The target is a heavy-metal-associated domain-containing protein from Betaproteobacteria, possibly a single domain of it.

Target sequence: MEHRINIQGMSCGGCTAAVERTIVAVQGVEKVAVSLADQAAQVVFDPAVTTLATIEAAIEAAGYDVVR

Starting antibody Fv, with its heavy chain (HC) and light chain (LC) each numbered sequentially: VH: EVQLVESGPALVKPTQTLTLTCSFSGFSLDTGEDEVSWIRQPPGKALEWLALIGYDDDDDYITYSSSLKTRLTISKDTSKSQVVLTMTNMDPVDTATYYCARTPLGYYFGLGPFDLWGRGTLVTVSS VL: QPVLTQPPSASGTPGQRVTISCSGSSSNIGIFYVSWYQQVPGTAPKLLIYGNNKRPSGVPDRFSGSKSATSASLAISGLQSEDEADYYCAAPDLALGGGYVFGGGTKLTVL

This is the structural model for those sequences.
Amino acid sequence: MEHRINIQGMSCGGCTAAVERTIVAVQGVEKVAVSLADQAAQVVFDPAVTTLATIEAAIEAAGYDVVR
Amino acid sequence: EVQLVESGPALVKPTQTLTLTCSFSGFSLDTGEDEVSWIRQPPGKALEWLALIGYDDDDDYITYSSSLKTRLTISKDTSKSQVVLTMTNMDPVDTATYYCARTPLGYYFGLGPFDLWGRGTLVTVSS
Amino acid sequence: QPVLTQPPSASGTPGQRVTISCSGSSSNIGIFYVSWYQQVPGTAPKLLIYGNNKRPSGVPDRFSGSKSATSASLAISGLQSEDEADYYCAAPDLALGGGYVFGGGTKLTVL
């Protein structure tokens, strides 16, 4: 499953790396691409293993706001 | 031949600042393929993760243990293949073997295992 | 106190199967991959299992991992005297902002 997650508060390259690492650590995530310019992450995950809500919760726990 | 070696003082007095260096070879922290963590182990006790440093497109990414983050600073010097940990206000309870360890991000999908460890360096904090 | 709970000790005889449990929560093992480490006394830890159940190159297939809900298990079949060591589980933890937690360790004795 592929989904775009809009993320507020990514102001630097270090922030995109932190978000990317956080998403990759979630079991069931297969691909991630984080764009500072787009203020978004594109994620591919296995919906049998994880959910979009779980991935979004991980981003928020890392200190960033998910925008719906 | 991939390896990491910790170095630093064996003895530190209470309140002093500890500086530890992890010298590594066989991989790079410039490519986003790897990260390095510091982990400590008090004698006879469990492992405790302290901090990590990695790389993204333009900058480093850094994460600290929440309980110790006000005392820790991690940095890297890619030209010397080194990672440095500084820990302020040392106390006897901080006596431990300190390890640096690698996580090969792109190789192990979806996790950050510590696949390579240094031998560790014992730091004793005593007056 | 370690966030992940392991039994402090385990034992078996050569040739037997031993399991070591690792109990966590929905903020760590429930959503993140588990890894396991072997530490022979006086040496650095060595990666044994990653991705819940995968072995890195060089780790014998008699070591296996599994995960169910918020708990993980390491199994050692065909136990050998050199398996006597401390074993640690680890995972990231959501409540720590993506920091890592280790279990308290299990001392395995081969009788």

All structures and outcomes here are computed, not measured by experiment.

The first candidate, HC Y107E/LC I31V/LC G98V, is predicted to be strongly affinity-enhancing. In CDR-L1, LC V31 keeps isoleucine's backbone hydrogen bond to target Q27 and its contact with T54, and adds target V26, a natural hydrophobic partner. In CDR-L3, LC V98 hydrogen-bonds through its backbone to target R21, which the glycine only grazes. HC position 107 has no steady contact before or after. No single substitution can be credited, and all three enter the running best.

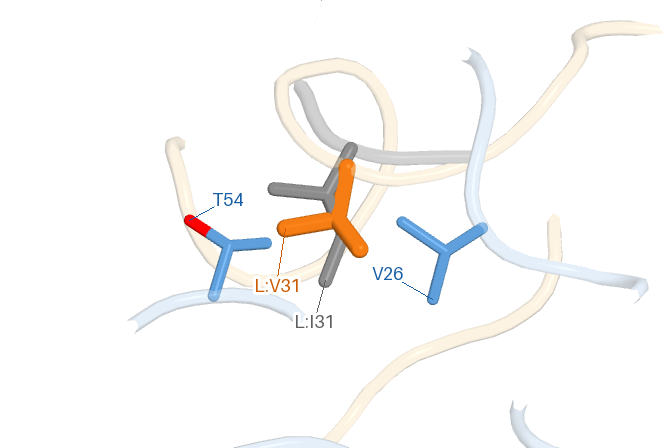
LC I31V is shown beside target V26 and T54, with the old side chain gray, the new one orange and target residues blue. In every panel, a dashed line is a polar contact in that particular model; the text counts only contacts that most of the models share.

Modelling of LC L94Y places it below the running best. Both leucine and tyrosine rest against target A58 and A61, so the larger residue finds no new partner. This alanine-rich helix face probably suits a compact aliphatic side chain better than a ring with a polar tip.

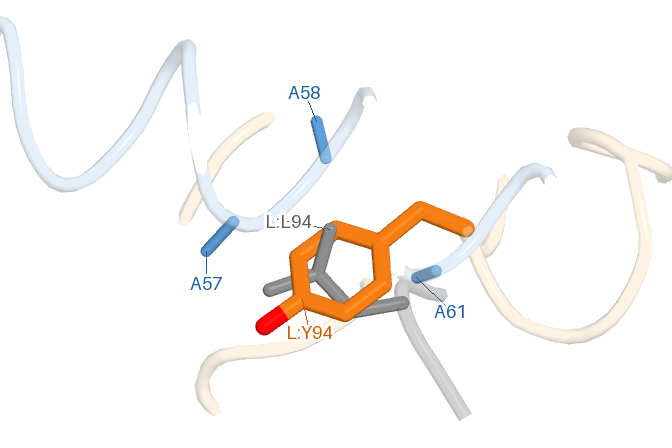
LC L94Y is shown with target A57, A58 and A61.

Applied to the running best, HC D56E/LC V31I/LC V98G is expected to disfavor binding strongly. In CDR-H2, HC E56 still contacts target A17, but its longer side chain brings a negative charge near target E20. LC I31 gives up target V26, while LC G98 retains the backbone bond to target R21, so that bond does not require valine. Charge repulsion and lost packing may both contribute.

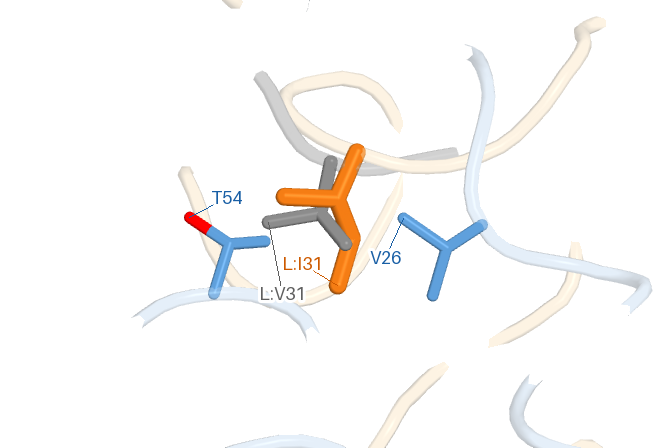
LC V31I is shown with target V26 and T54.

Variant LC G97N is predicted to be affinity-preserving. The glycine skims target A61 and A62, and the asparagine skims target R21 and A62, with no hydrogen bond for its amide. Elsewhere, LC Y33 gains a hydrogen bond to the backbone of target G28, while HC D56 comes near the like-charged target E20. These shifts may offset each other, and the glycine stays.

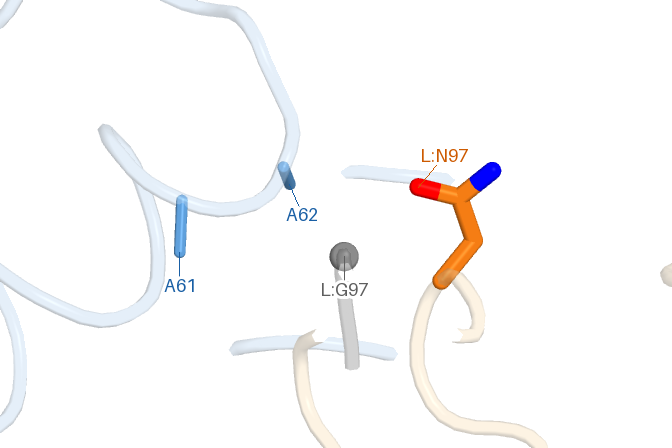
LC G97N is shown with target A61 and A62.

Modelling puts HC F109Y about level with the running best. In CDR-H3, the phenylalanine lies against target E30, whereas the tyrosine only brushes target V24. LC Y33 picks up a contact with target A25. The added hydroxyl finds no partner on the target, and the substitution is not retained.

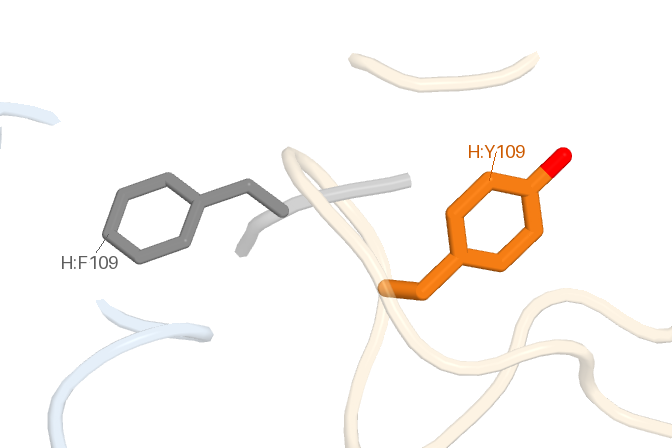
HC F109Y is shown with the old binder laid onto the new pose and no target residue close enough to draw.

HC E35Y/LC Y33F/LC L94F is computed to disfavor binding heavily, and no reliable bound arrangement emerges. In the running best, HC E35 of CDR-H1 forms a salt bridge with target R21, LC Y33 lies against target Q27, and LC L94 covers target A58 and A61. Removing the arginine's charge partner is a plausible cause, but the lost hydroxyl at LC 33 and the ring at LC 94 could also matter.

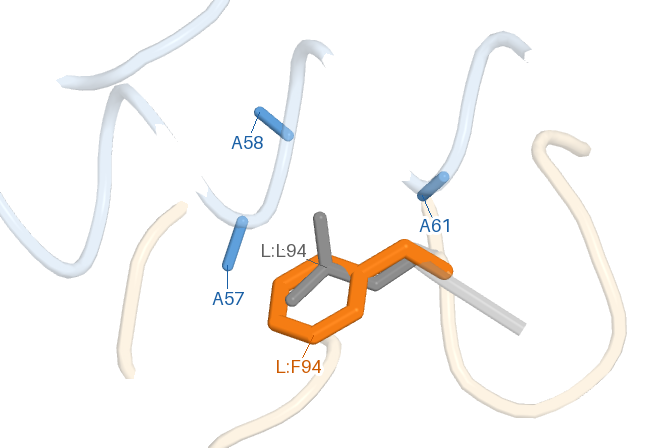
LC L94F is shown with target A57, A58 and A61, the variant laid onto the earlier design's pose.

Candidate HC D56L/LC F32P/LC G97P is predicted to be sharply affinity-lowering, and its placement on the target is also uncertain. It replaces an aspartate touching target A17, a ring covering target A25 and V26, and a glycine at the edge of target A61 and A62. Proline restricts the backbone and lacks an amide hydrogen, so introducing two may distort the LC loops.

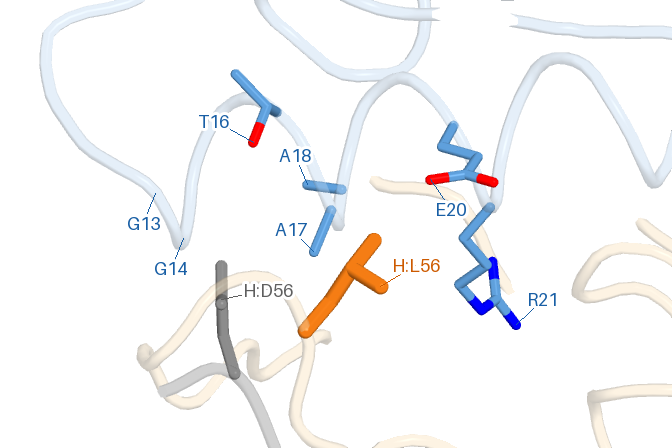
HC D56L is shown with target G13, G14, T16, A17, A18, E20 and R21, the variant laid onto the earlier design's pose.

Modelling of LC Y33L places it far below the running best. Leucine keeps the contact with target Q27 and adds a backbone hydrogen bond to target A25, while HC L105 reaches target R21. However, LC N52 in CDR-L2 loses its hydrogen bond to target Q27. The tyrosine may help organize the polar contacts around that glutamine, a role the new contacts apparently cannot replace.

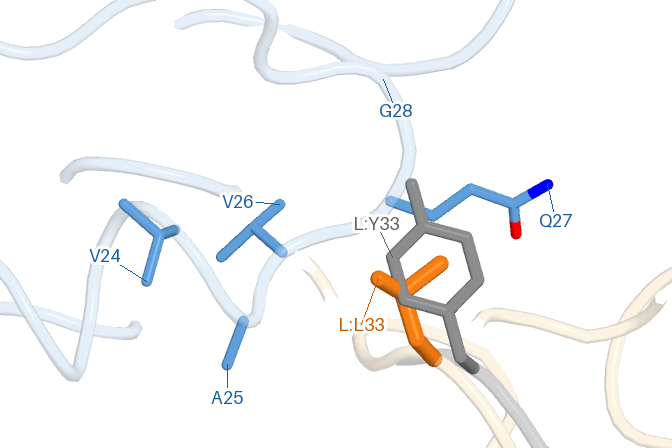
LC Y33L is shown with target V24, A25, V26, Q27 and G28.

Applied together, HC F109H/HC G110P/LC L94K are expected to disfavor binding. HC position 109 loses target E30, and HC position 110 loses its faint contact with target V24 and A25. LC K94 keeps target A61 but not A58, and its charge seems a poor match for alanines. New hydrogen bonds from HC D56 to target T16 and the A17 backbone, and a contact between LC F32 and target A58, do not compensate.

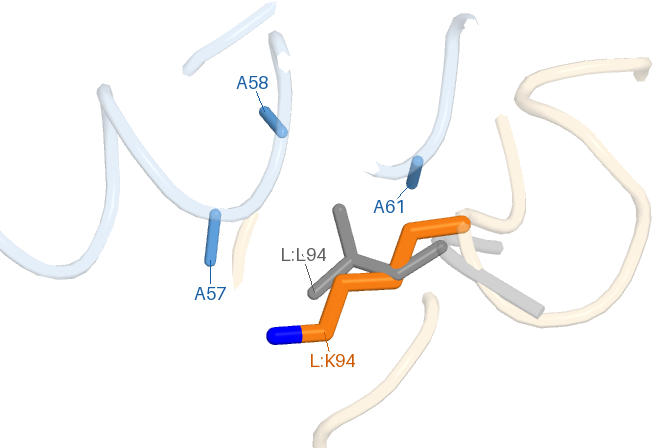
LC L94K is shown with target A57, A58 and A61.

Variant LC P92L is predicted to be affinity-enhancing. The CDR-L3 proline has no steady target contact, and the leucine just reaches target A25. So light a touch hardly explains the gain, and removing proline's constraint may also let the loop settle more favorably. This candidate becomes the running best.

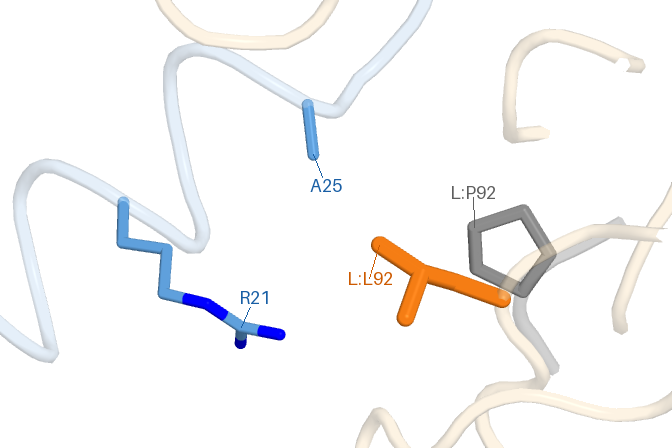
LC P92L is shown with target R21 and A25.

Modelling of HC F109G/LC L92P/LC Y100G puts it below the running best. HC F109, which now lies against target E20 and V24, becomes a glycine that merely grazes V24. LC positions 92 and 100 lose their light contacts with target A25 and R21, respectively. LC V98, though unchanged, loses its packing against target T22, A61 and A62, suggesting that its neighbors help position it. HC L111 gains target R21 and A25, and LC L94 gains target A57, without making up the deficit.

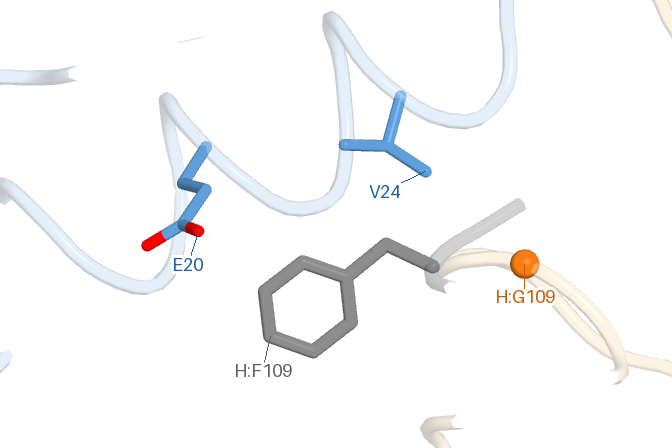
HC F109G is shown with target E20 and V24.

HC D58S/HC D60R/LC Y100S is computed to be roughly binding-neutral. In CDR-H2, HC D60 only skims target G14, whereas the longer arginine rests against target C15. HC S58 brushes target C12 and G14, where the aspartate has no steady contact, and LC S100 gives up tyrosine's slight contact with target R21. Gains and losses may cancel, and the running best is unchanged.

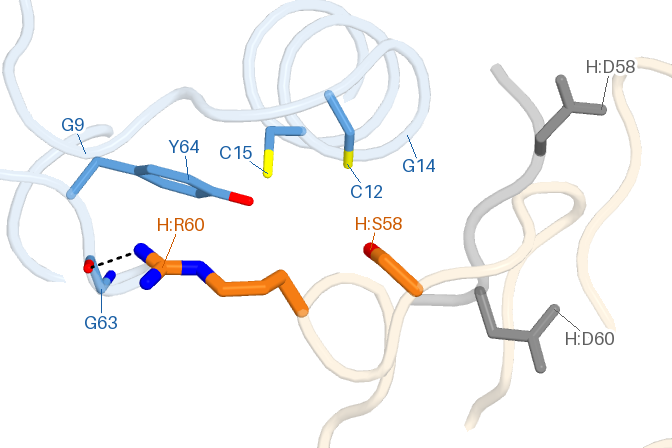
HC D60R and HC D58S are shown with target G9, C12, G14, C15, G63 and Y64, the old binder laid onto the new pose.

Candidate HC Y55P/HC D60R/LC K54N is predicted to be affinity-enhancing. This time HC R60 lies against both target C12 and C15, and the retained HC D58 also reaches target C12. Arginine's long side chain seems well suited to spanning the cysteine pair. HC position 55 and LC position 54 make no steady contact before or after, but they may act indirectly, so the arginine cannot take sole credit. All three are carried forward.

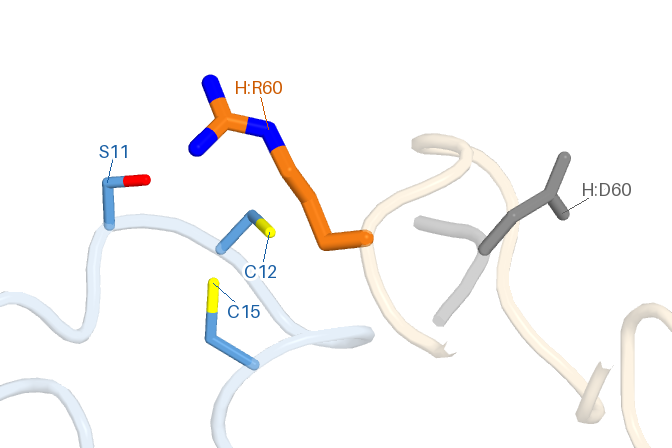
HC D60R is shown with target S11, C12 and C15, the old binder laid onto the new pose.

Modelling of LC G97Q/LC V98Y/LC Y100F places it far below the running best. LC Y98 hydrogen-bonds to the backbone of target R21 and T22 and still contacts T22 and A62, but loses valine's contact with A61. LC positions 97 and 100 remain marginal. HC R60 trades target C12 for Y64, and HC D58 gains target G14. A bulky ring may fit poorly between the two target helices, despite its hydrogen bonds.

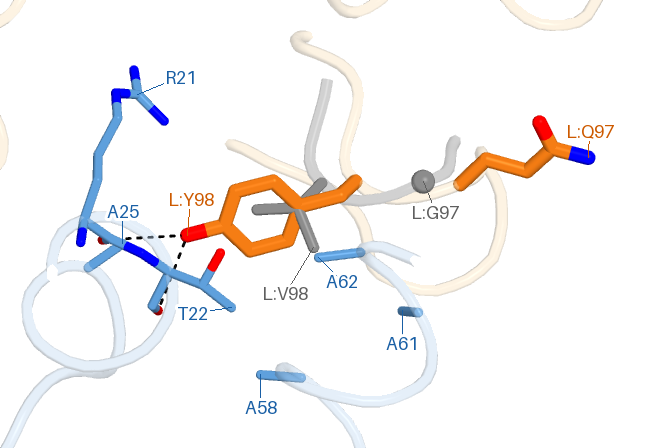
LC V98Y and LC G97Q are shown with target R21, T22, A25, A58, A61 and A62.

Applied to the running best, HC D56I/LC L92E/LC V98P is expected to disfavor binding. LC E92 forms a salt bridge with target R21, and HC I56 adds target A18 to the existing G14 contact. LC P98 touches target R21 and A62 but loses the backbone bond and the contacts with target T22 and A61. HC R60 leaves both target cysteines for Y64, and HC Y61 loses target A17. These losses appear to outweigh the extra salt bridge.

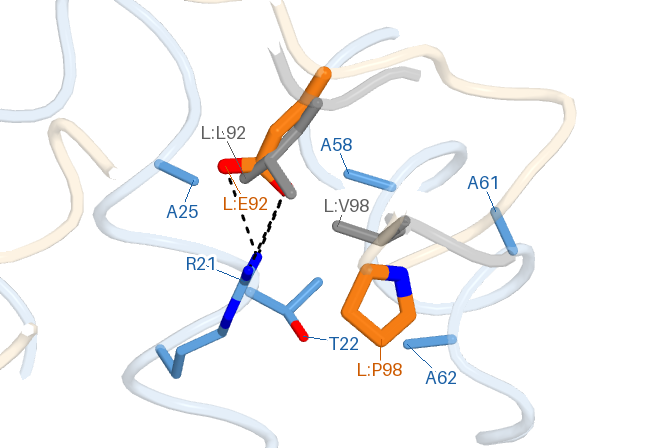
LC V98P and LC L92E are shown with target R21, T22, A25, A58, A61 and A62.

Variant HC G110S/LC F32M/LC V98Q is predicted to be strongly affinity-lowering. HC S110 loses glycine's faint contacts, while LC M32 still covers target A25 and V26. LC Q98 keeps valine's packing partners but exchanges the bond to target R21 for one to the backbone of target A58. LC G30 and LC Y33 gain backbone bonds to target Q27 and A25, respectively, and target V26 gains LC Y33 but loses LC V31. HC R60 loses both target cysteines, which may contribute, though the contacts do not fully explain so large a drop.

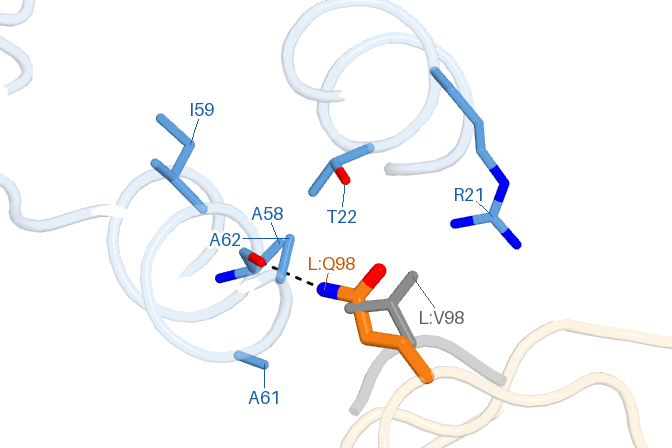
LC V98Q is shown with target R21, T22, A58, I59, A61 and A62.

The best design overall carries HC Y55P/D60R/Y107E and LC I31V/K54N/P92L/G98V. It has a confidently modelled interface and is predicted to bind far better than the starting antibody.

Final sequence: VH: EVQLVESGPALVKPTQTLTLTCSFSGFSLDTGEDEVSWIRQPPGKALEWLALIGPDDDDRYITYSSSLKTRLTISKDTSKSQVVLTMTNMDPVDTATYYCARTPLGEYFGLGPFDLWGRGTLVTVSS VL: QPVLTQPPSASGTPGQRVTISCSGSSSNIGVFYVSWYQQVPGTAPKLLIYGNNNRPSGVPDRFSGSKSATSASLAISGLQSEDEADYYCAALDLALGVGYVFGGGTKLTVL

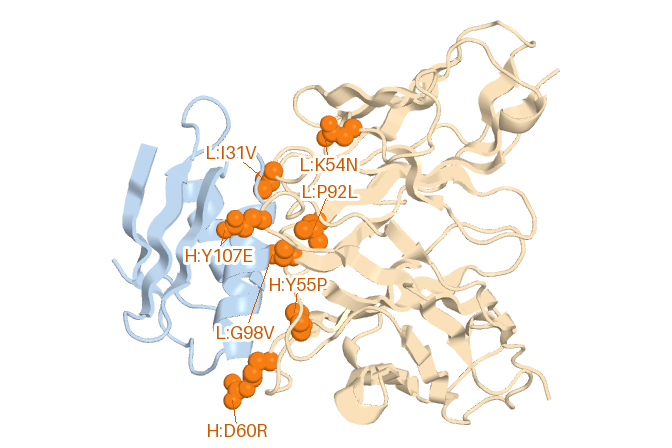
The final complex is shown with the target pale blue, the binder pale orange and the side chains that differ from the start as orange spheres.

The predictions favor a binder that holds two polar target residues. Target R21 takes a salt bridge from HC E35, packing from HC Y61 and HC L105, and a backbone hydrogen bond from LC V98. Target Q27 takes hydrogen bonds from LC N52, framework LC K67 and the LC V31 backbone, with a tyrosine at LC 33 alongside.

Around these, the predictions favor closely fitting nonpolar side chains: valine at LC 31 against target V26 and T54, phenylalanine at LC 32 over target A25 and V26, leucine at LC 94 on target A58 and A61, and valine at LC 98 among target T22, A61 and A62. Leucine is preferred to proline at LC 92, and a long arginine at HC 60 appears useful when it reaches both target cysteines.

Tyrosine at LC 94 and leucine at LC 33 are each disfavored on their own. With less certainty, because the evidence comes from combined substitutions, the predictions also argue against removing the charge at HC 35, extending an acidic side chain toward target E20, placing proline at LC 32 or LC 97, and replacing LC V98, even when the replacement brings a new hydrogen bond.